Q: What is the target?

A: It is RuvC from Alistipes, a crossover junction endodeoxyribonuclease that cuts four-way DNA junctions. The sequence may cover just one domain.

Q: Where is the site, given these sequences?

Target: MESPGSNSGRLTRSEILALDVATTTGYYSLHGSGAWRFHATRHRRTYLAFYRTLREFVLRHGIRRIVAEDVSFNAHNRDFRKLSELRGIVLLLSEELELLPVEFVNAASLKKFATGDGRADKGRMIAACIDDYRFHPSSHDEADAFLLFHYYVRKYRIR

Starting binder: QDLAALVRLAARSGPSAFDVLRRVLRRAADAGDPDAARYYEVLQRYGDSGPDFMAELRRLRLI

This is the structural model for those sequences.
């Protein structure tokens, strides 16, 4: 993996943000991690709150690559529609800020990476965070974002 | 604090997470963390049931 030019610089771990995109969005980066809750009083404010929160984080911390879990596999009706709309906001923001293309990761691939089992439940994902990384997540969403970060870092040998 | 948050999460997240929680609490108690020691003592009495463990912690006002 080589940088194409002197000004672009090689992508580093500090420039990666992992997202488990949902109304409650799990996030992980070297600058901070947790879950963002977008249960605003009105639907239109939820999208704006999501956009503003993500944009501020990306700009503040110099994020260049967003890694997100692909949720299309299990979405069925209402949940899929909402998640697709939030995913669209991530894509728009990535283009607006000229980030590297968003990397989407299949849920089964993430689970197989984390536990060896593509059908692992949430408890097994949490256990993997603790056993393999000594990371103590505060939520299922943070656990998935943490593992997503390490999936990407391992796959592309990011320093 | 962080330990209480981990307990709340892991105790409700199924057998795999609960088993890991047991190991974490044991190691921390062995290392001298008094909160971990209290949680671990309760866990050993209710070690197969996250709900029962959490109920007992709340009854004792430890969480």
């Amino acid at each position: 993996m080589e940088s194409p030019g002197s000004n672009s610089g090689r992508l580093t771990r500090s420039e990666i943000l992992a997202l488990d995109v949902a109304t409650t969005t799990g996030y992980y980066s070297l600058h901070g991690s947790g879950a963002w809750r977008f249960h605003a009083t009105r639907h239109r404010r939820t999208y704006l709150a999501f956009y503003r929160t993500l944009r501020e984080f990306v700009l503040r911390h110099g994020i260049r690559r967003i890694v997100a879990e692909d949720v299309s596999f299990n979405a069925h009706n209402r949940d899929f529609r909402k998640l697709s709309e939030l995913r669209g906001i991530v894509l728009l923001l990535s283009e607006e800020l000229e980030l590297l293309p968003v990397e989407f990761v299949n849920a089964a691939s993430l689970k197989k990476f984390a536990t060896g089992d593509g059908r692992a439940d949430k408890g097994r994902m949490i256990a993997a965070c603790i056993d393999d990384y000594r990371f103590h997540p505060s939520s299922h969403d943070e656990a998935d974002a943490f593992l997503l970060f390490h999936y990407y870092v391992r796959k592309y040998r990011i320093r | 604090q962080d330990l209480a948050a981990l307990v709340r999460l892991a105790a409700r997240s199924g057998p795999s997470a609960f088993d890991v929680l047991r190991r974490v609490l044991r190691r921390a108690a062995d290392a001298g963390d008094p909160d971990a020691a209290r949680y671990y003592e309760v866990l050993q009495r209710y070690g197969d049931s996250g709900p029962d463990f959490m109920a007992e912690l709340r009854r004792l006002r430890l969480i």

A: It takes in a helix of the target, including Gly123, Ile126, Ala127, Ile130 and Asp131, and the following loop, including His136, Pro137 and Ser138. The 63-residue minibinder meets it with its first two helices. All structures and binding outcomes here come from computation, and none from measurement.

Q: The first variant has L6Q and R23K. Binder Leu6 rests on target His136, and binder Arg23 forms a salt bridge with target Asp131. Is predicted binding worse than at the start?

A: Yes, worse, with no reliable pose. Glutamine is more polar than leucine, and lysine keeps arginine's charge but loses its broad hydrogen-bonding tip. Either could matter. The start remains the best design so far.

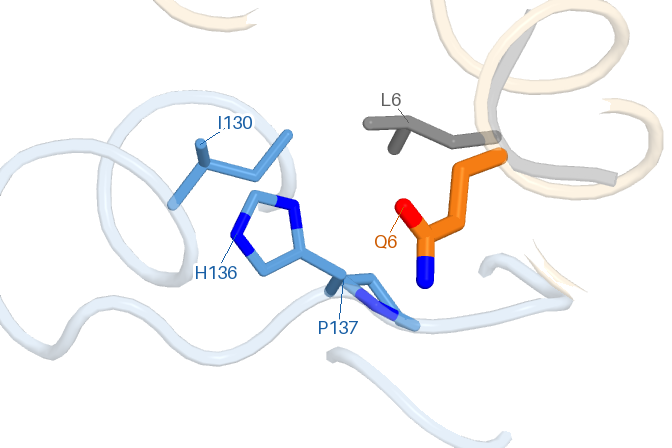
L6Q beside target Ile130, His136 and Pro137, with the old side chain gray, the new one orange and target residues blue. Each close-up shows one of several predicted models, with close polar atoms joined by dashes; the description keeps to bonds found in a majority of the models.

Q: What would you expect from L9R, A17V and V24I? In the binder, Leu9 lies against the target's Ile126 and Pro137 through His140, Ala17 meets Gly123, and Val24 grazes Ile130 and His136.

A: Expect weaker binding, likely. The binder finds no convincing placement. A charge replaces a well-packed leucine while the other side chains grow, so burial of charge or crowding may be responsible.

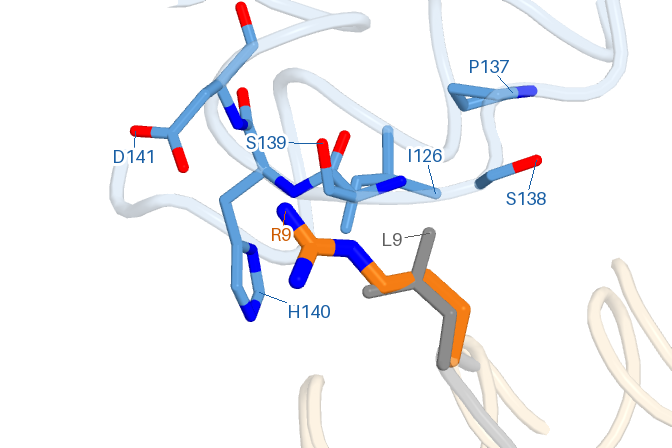
L9R overlaid on the earlier pose, near target Ile126 and Pro137 through Asp141.

Q: Binder Ser16 touches target Arg124, and Ala17 touches Gly123. With S16P and A17S, would the binder hold more firmly?

A: No, less firmly, by prediction, and the pose is uncertain. Proline could disturb the second helix, or serine could be too polar for its spot.

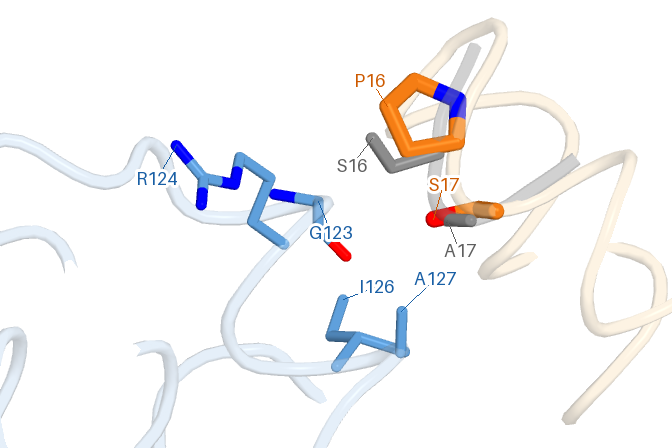
S16P and A17S overlaid on the earlier pose, near target Gly123, Arg124 and Ile126.

Q: Is the binder improved by L6F alone, replacing the leucine against target His136?

A: It appears not; predicted binding worsens. No dependable pose emerges, so perhaps the ring is hard to accommodate with the rest of the starting interface as it is.

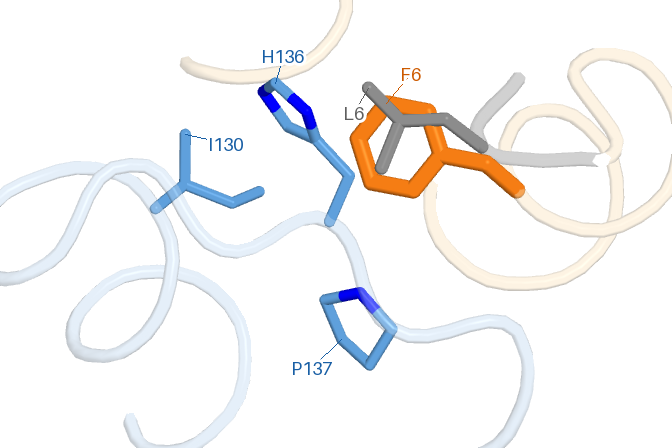
L6F beside target Ile130, His136 and Pro137.

Q: Would L9Y, S16N and V20F be a step backward? Binder Leu9 sits between target Ile126 and the loop, Ser16 meets Arg124, and Val20 lies on Ala127, Ile130 and Asp131.

A: Yes, modelled binding worsens, and the arrangement is unclear. The added rings might prop the helices away from the target, though no single change can be blamed.

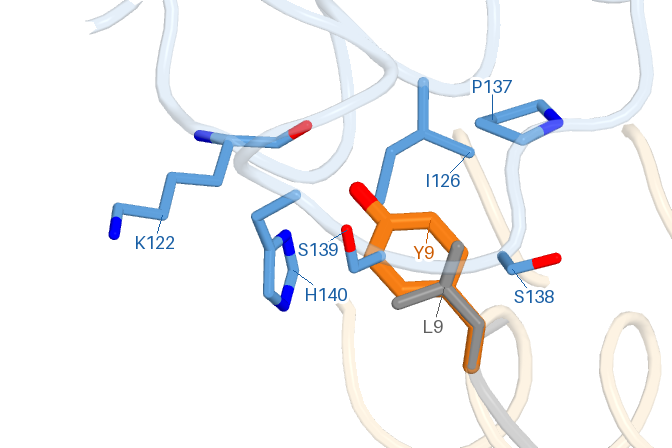
L9Y overlaid on the earlier pose, near target Lys122, Ile126 and Pro137 through His140.

Q: Next come A5E, L9K and V24L. Binder Ala5 brushes target Ser138, Leu9 lies against Ile126 and the loop, and Val24 just reaches Ile130 and His136. Is predicted binding worse?

A: Yes, worse, without a trustworthy pose. Lysine may be a poor match for the partly nonpolar surface around position 9, but the other changes could contribute.

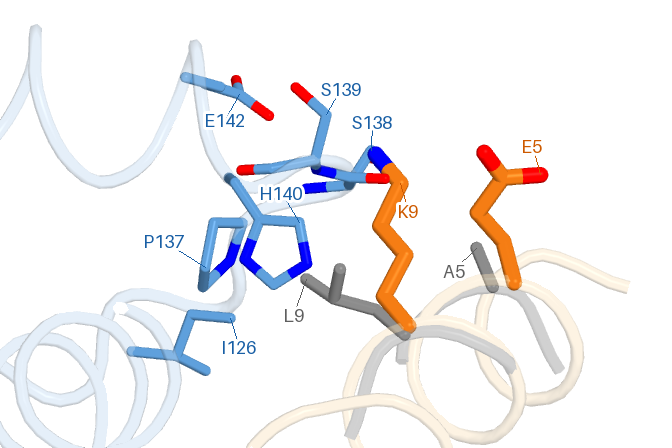
L9K and A5E overlaid on the earlier pose, near target Ile126, Ser138 and Glu142.

Q: What would you expect from A5R, where the binder's alanine lightly touches target Ser138?

A: Expect weaker binding, likely. The pose is unresolved. A long, charged side chain may not fit comfortably so near the loop.

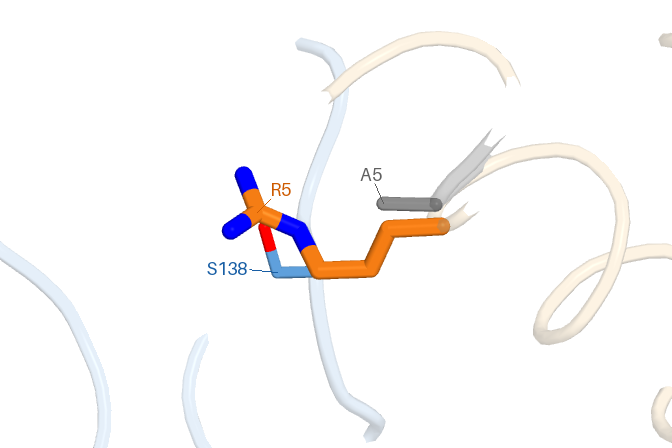
A5R overlaid on the earlier pose, near target Ser138.

Q: Binder Arg23 pairs with target Asp131. Would R23Y give a firmer hold?

A: No, a looser one is predicted, with no settled pose. Tyrosine cannot supply the positive charge, which suggests that the salt bridge matters.

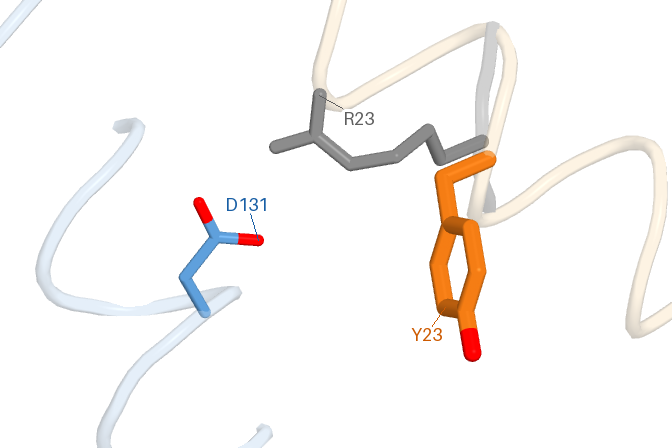
R23Y overlaid on the earlier pose, near target Asp131.

Q: Do L6Q and L9V improve the binder? Its Leu6 contacts target His136, and its Leu9 contacts Ile126 and the loop.

A: It appears not; computed binding worsens, and placement is doubtful. Both changes reduce the nonpolar surface of the first helix, a plausible cause. The start is still the best design so far.

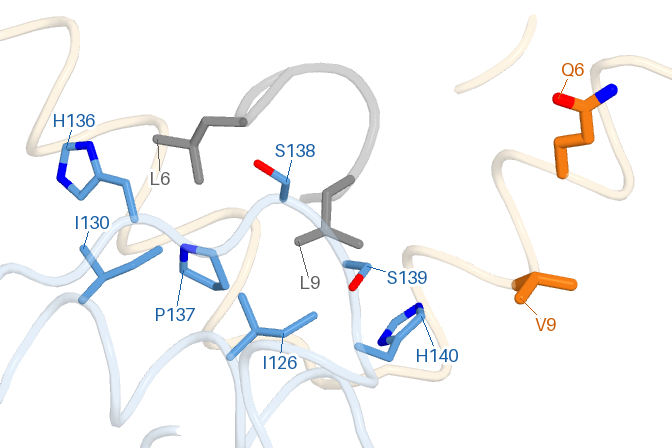
L9V and L6Q overlaid on the earlier pose, near target Ile126, Ile130 and His136.

Q: Would D2R, L6F and V20A be a step backward? Binder Asp2 has no lasting contact, Leu6 touches target His136, and Val20 touches Ala127, Ile130 and Asp131.

A: No, a large predicted step forward. Arg2 forms a salt bridge with target Glu142 and hydrogen bonds to Ser138 and the His136 backbone. Phe6 covers Ile130, His136 and Pro137, while Ala20 stays on Ala127 and Ile130. Binder Ala5 now rests against Ser138, Ala17 against Ile126, and Val24 against His136.

Since L6F alone fares worse, the combination matters. Arginine may anchor the loop while alanine lets the helix settle closer, but neither is isolated. This becomes the best design so far.

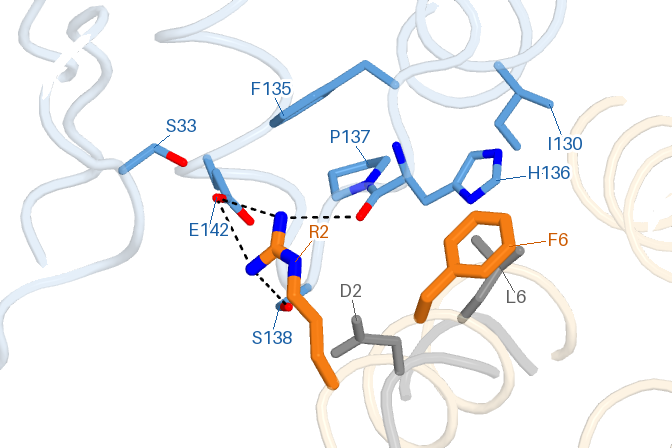
L6F and D2R beside target Ile130, His136, Pro137, Ser138 and Glu142.

Q: Binder Phe6 now spans target Ile130, His136 and Pro137. Is F6V predicted to bind worse?

A: No, they're comparable. Val6 keeps Ile130 and His136 but misses Pro137, and binder Arg2 loses its hydrogen bond to Ser138. The ring seems dispensable in this setting, though Phe6 is retained.

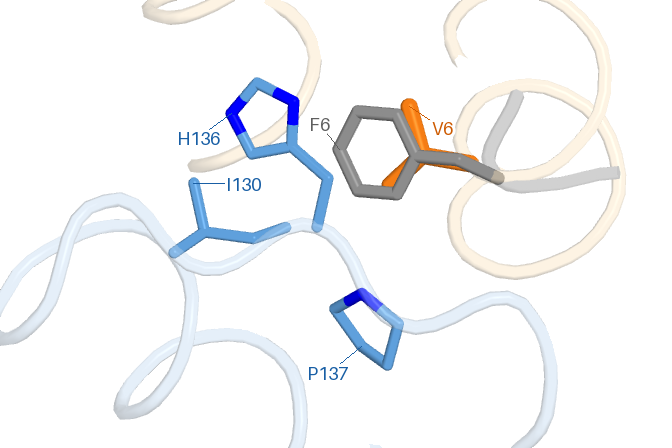
F6V beside target Ile130, His136 and Pro137.

Q: What would you expect from A5E, R23H and R27A? Binder Ala5 rests on target Ser138, Arg23 pairs with Asp131, and Arg27 lies near the similarly charged Arg134.

A: Expect much weaker binding, likely, with no credible pose. Any relief of repulsion may be outweighed by trading Arg23 for a shorter, mostly neutral histidine, or by putting glutamate against the loop.

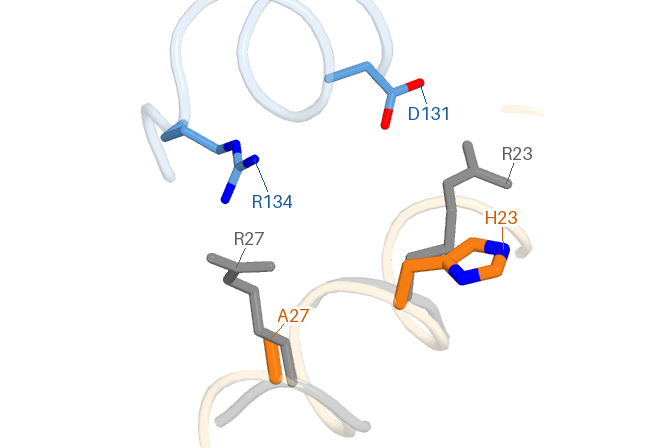
R23H and R27A overlaid on the earlier pose, near target Asp131 and Arg134.

Q: Binder Ala5 sits on target Ser138, and Ala17 on Gly123 and Ile126. Would A5N with A17H hold more firmly?

A: No, far less firmly in the prediction, and no clear pose forms. Glycine lets a neighboring helix come very close, so histidine may lack room. Asparagine could also crowd the loop.

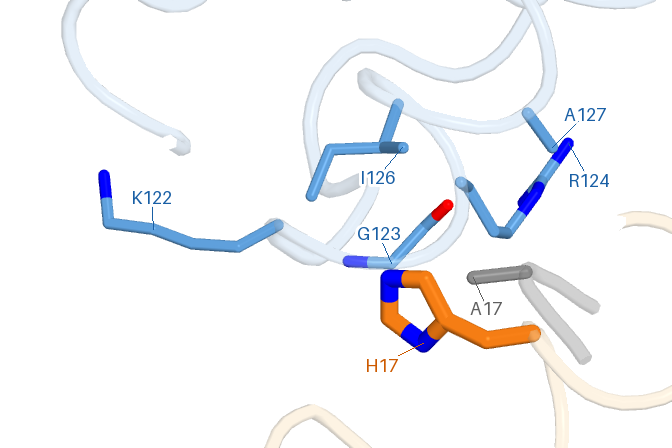
A17H overlaid on the earlier pose, near target Lys122, Gly123 and Ile126.

Q: Is the binder improved by A5S, at that same contact with target Ser138?

A: It appears not; predicted binding hardly changes. Ser5 keeps the contact, probably because it is nearly as small as alanine. Ala5 stays.

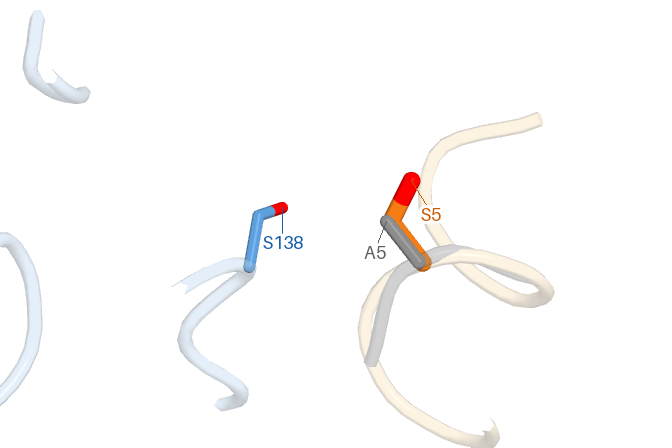
A5S beside target Ser138.

Q: Would S16D and M54L be a step backward? Binder Ser16 touches target Arg124, while Met54, in the fourth helix, has no consistent target contact.

A: No, a predicted step forward. Asp16 lies against Arg124 but also near the target's negative Asp121, and Leu54 makes no regular contact either. Attraction to the arginine or a steadier binder fold might help, but the contacts leave the gain unexplained. Both changes enter the best design so far.

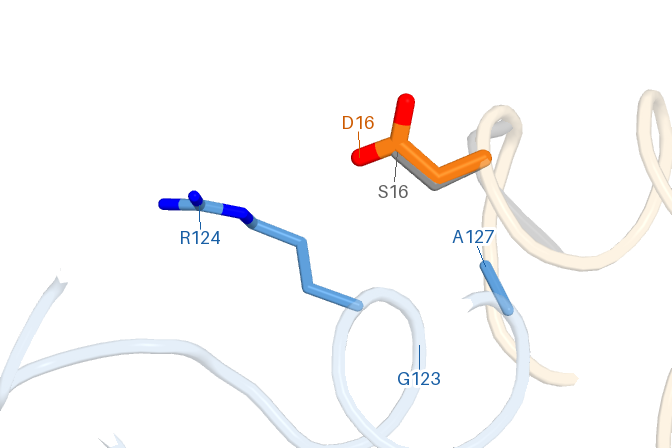
S16D beside target Gly123, Arg124 and Ala127.

Q: Binder Ser13 skims target Gly123 and Ile126. Is S13Y worse at binding?

A: Yes, it is predicted to be far worse. The binder shifts, Tyr13 finds no stable contact, and binder Leu9 loses Ser138. The ring is probably too large for the original arrangement.

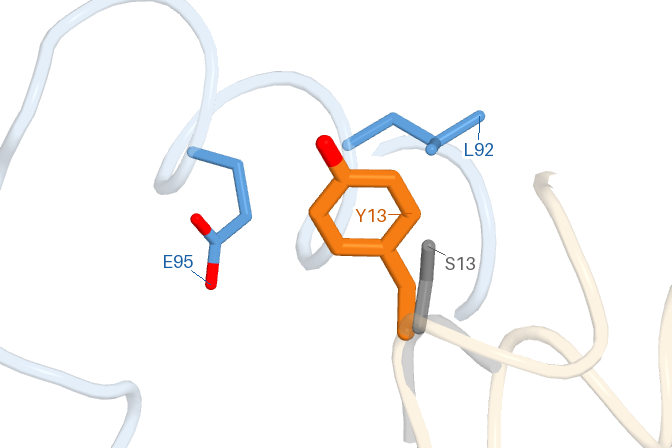
S13Y with the old binder overlaid on the new pose, near target Leu92 and Glu95.

Q: What would you expect from F6Y, L9D and R23W? Binder Phe6 covers target Ile130, His136 and Pro137, Leu9 meets Ile126 and Pro137 through Ser139, and Arg23 pairs with Asp131.

A: Expect much weaker binding, likely. The pose is indeterminate. Aspartate brings charge to a hydrophobic contact, tryptophan cannot form the salt bridge, and tyrosine adds a hydroxyl. Their separate effects are unknown.

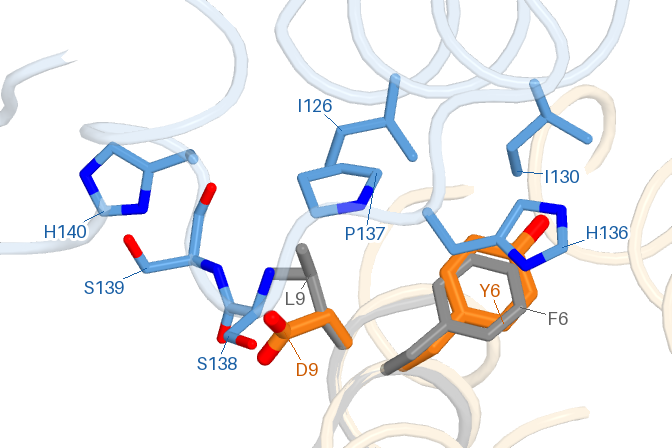
L9D and F6Y overlaid on the earlier pose, near target Ile126, Ile130 and His136.

Q: Would R2D, F6L and A20V give a firmer hold? Binder Arg2 engages target Glu142 and the His136 backbone, Phe6 covers Ile130, His136 and Pro137, and Ala20 meets Ala127 and Ile130.

A: No, a far weaker one is predicted, with no secure pose. This undoes the earlier triple change. Because valine is tolerated at position 6, the loss of Arg2 or the added bulk at position 20 seems the likelier cause.

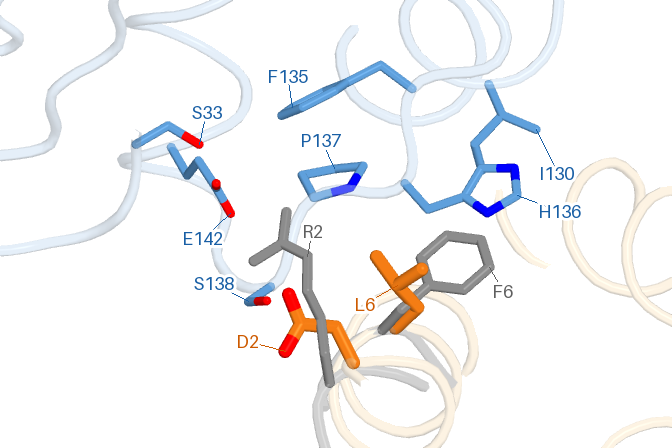
F6L and R2D overlaid on the earlier pose, near target His136, Ser138 and Glu142.

Q: Binder Val24 rests on target His136. Is the binder improved by V24A?

A: It appears so; predicted binding strengthens. Ala24 only grazes Ile130 and His136, but binder Arg27 now hydrogen bonds to the Ile130 backbone and lies against Arg134, despite their like charges. The smaller side chain may let this end of the helix approach. The change is kept.

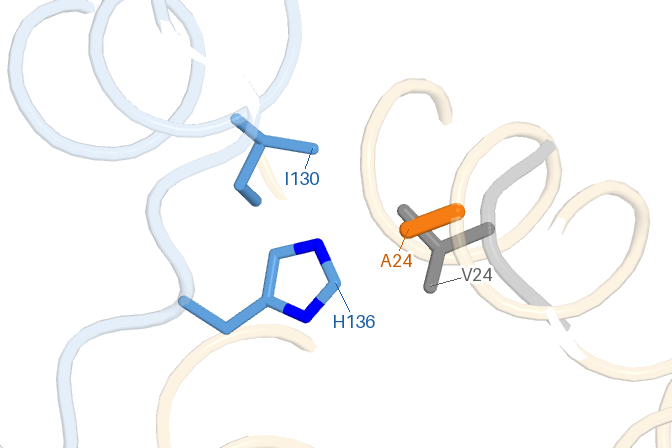
V24A beside target Ile130 and His136.

Q: Which design is best overall?

A: That last variant, carrying D2R, L6F, S16D, V20A, V24A and M54L. Its modelled interface is confident, and its predicted binding is far better than the start's.

Final binder: QRLAAFVRLAARSGPDAFDALRRALRRAADAGDPDAARYYEVLQRYGDSGPDFLAELRRLRLI

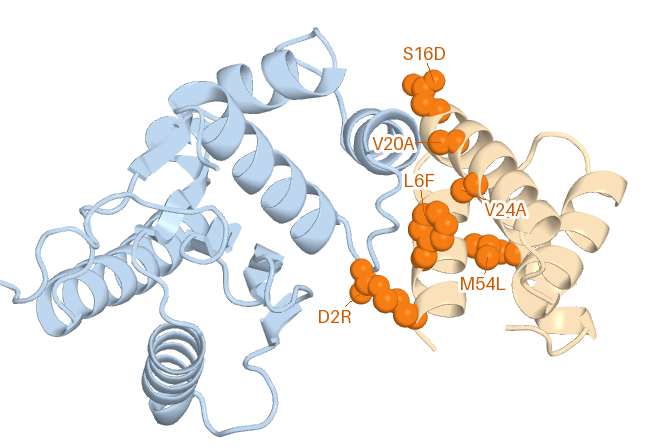
The final complex, with the target pale blue, the binder pale orange and side chains that differ from the start as orange spheres.

Q: What does this target want from a binder?

A: The predictions favor a close-fitting nonpolar face with arginines around it. Binder Arg2 reaches target Glu142 and the loop, Arg23 pairs with Asp131, and Arg27 meets the Ile130 backbone. Position 6 takes phenylalanine or valine against Ile130 and His136 once Arg2 and Ala20 are present. Leucine suits position 9, between Ile126 and the loop, although its replacements all come with other changes.

Small side chains are favored elsewhere: alanine or serine at 5, serine at 13, and alanine at 17, 20 and 24, with the clearest evidence at 5, 13 and 24. Asp16 and Leu54 are supported only as a pair. The predictions argue against bulk at those small positions, charge at position 9, and giving up the salt bridge to Asp131.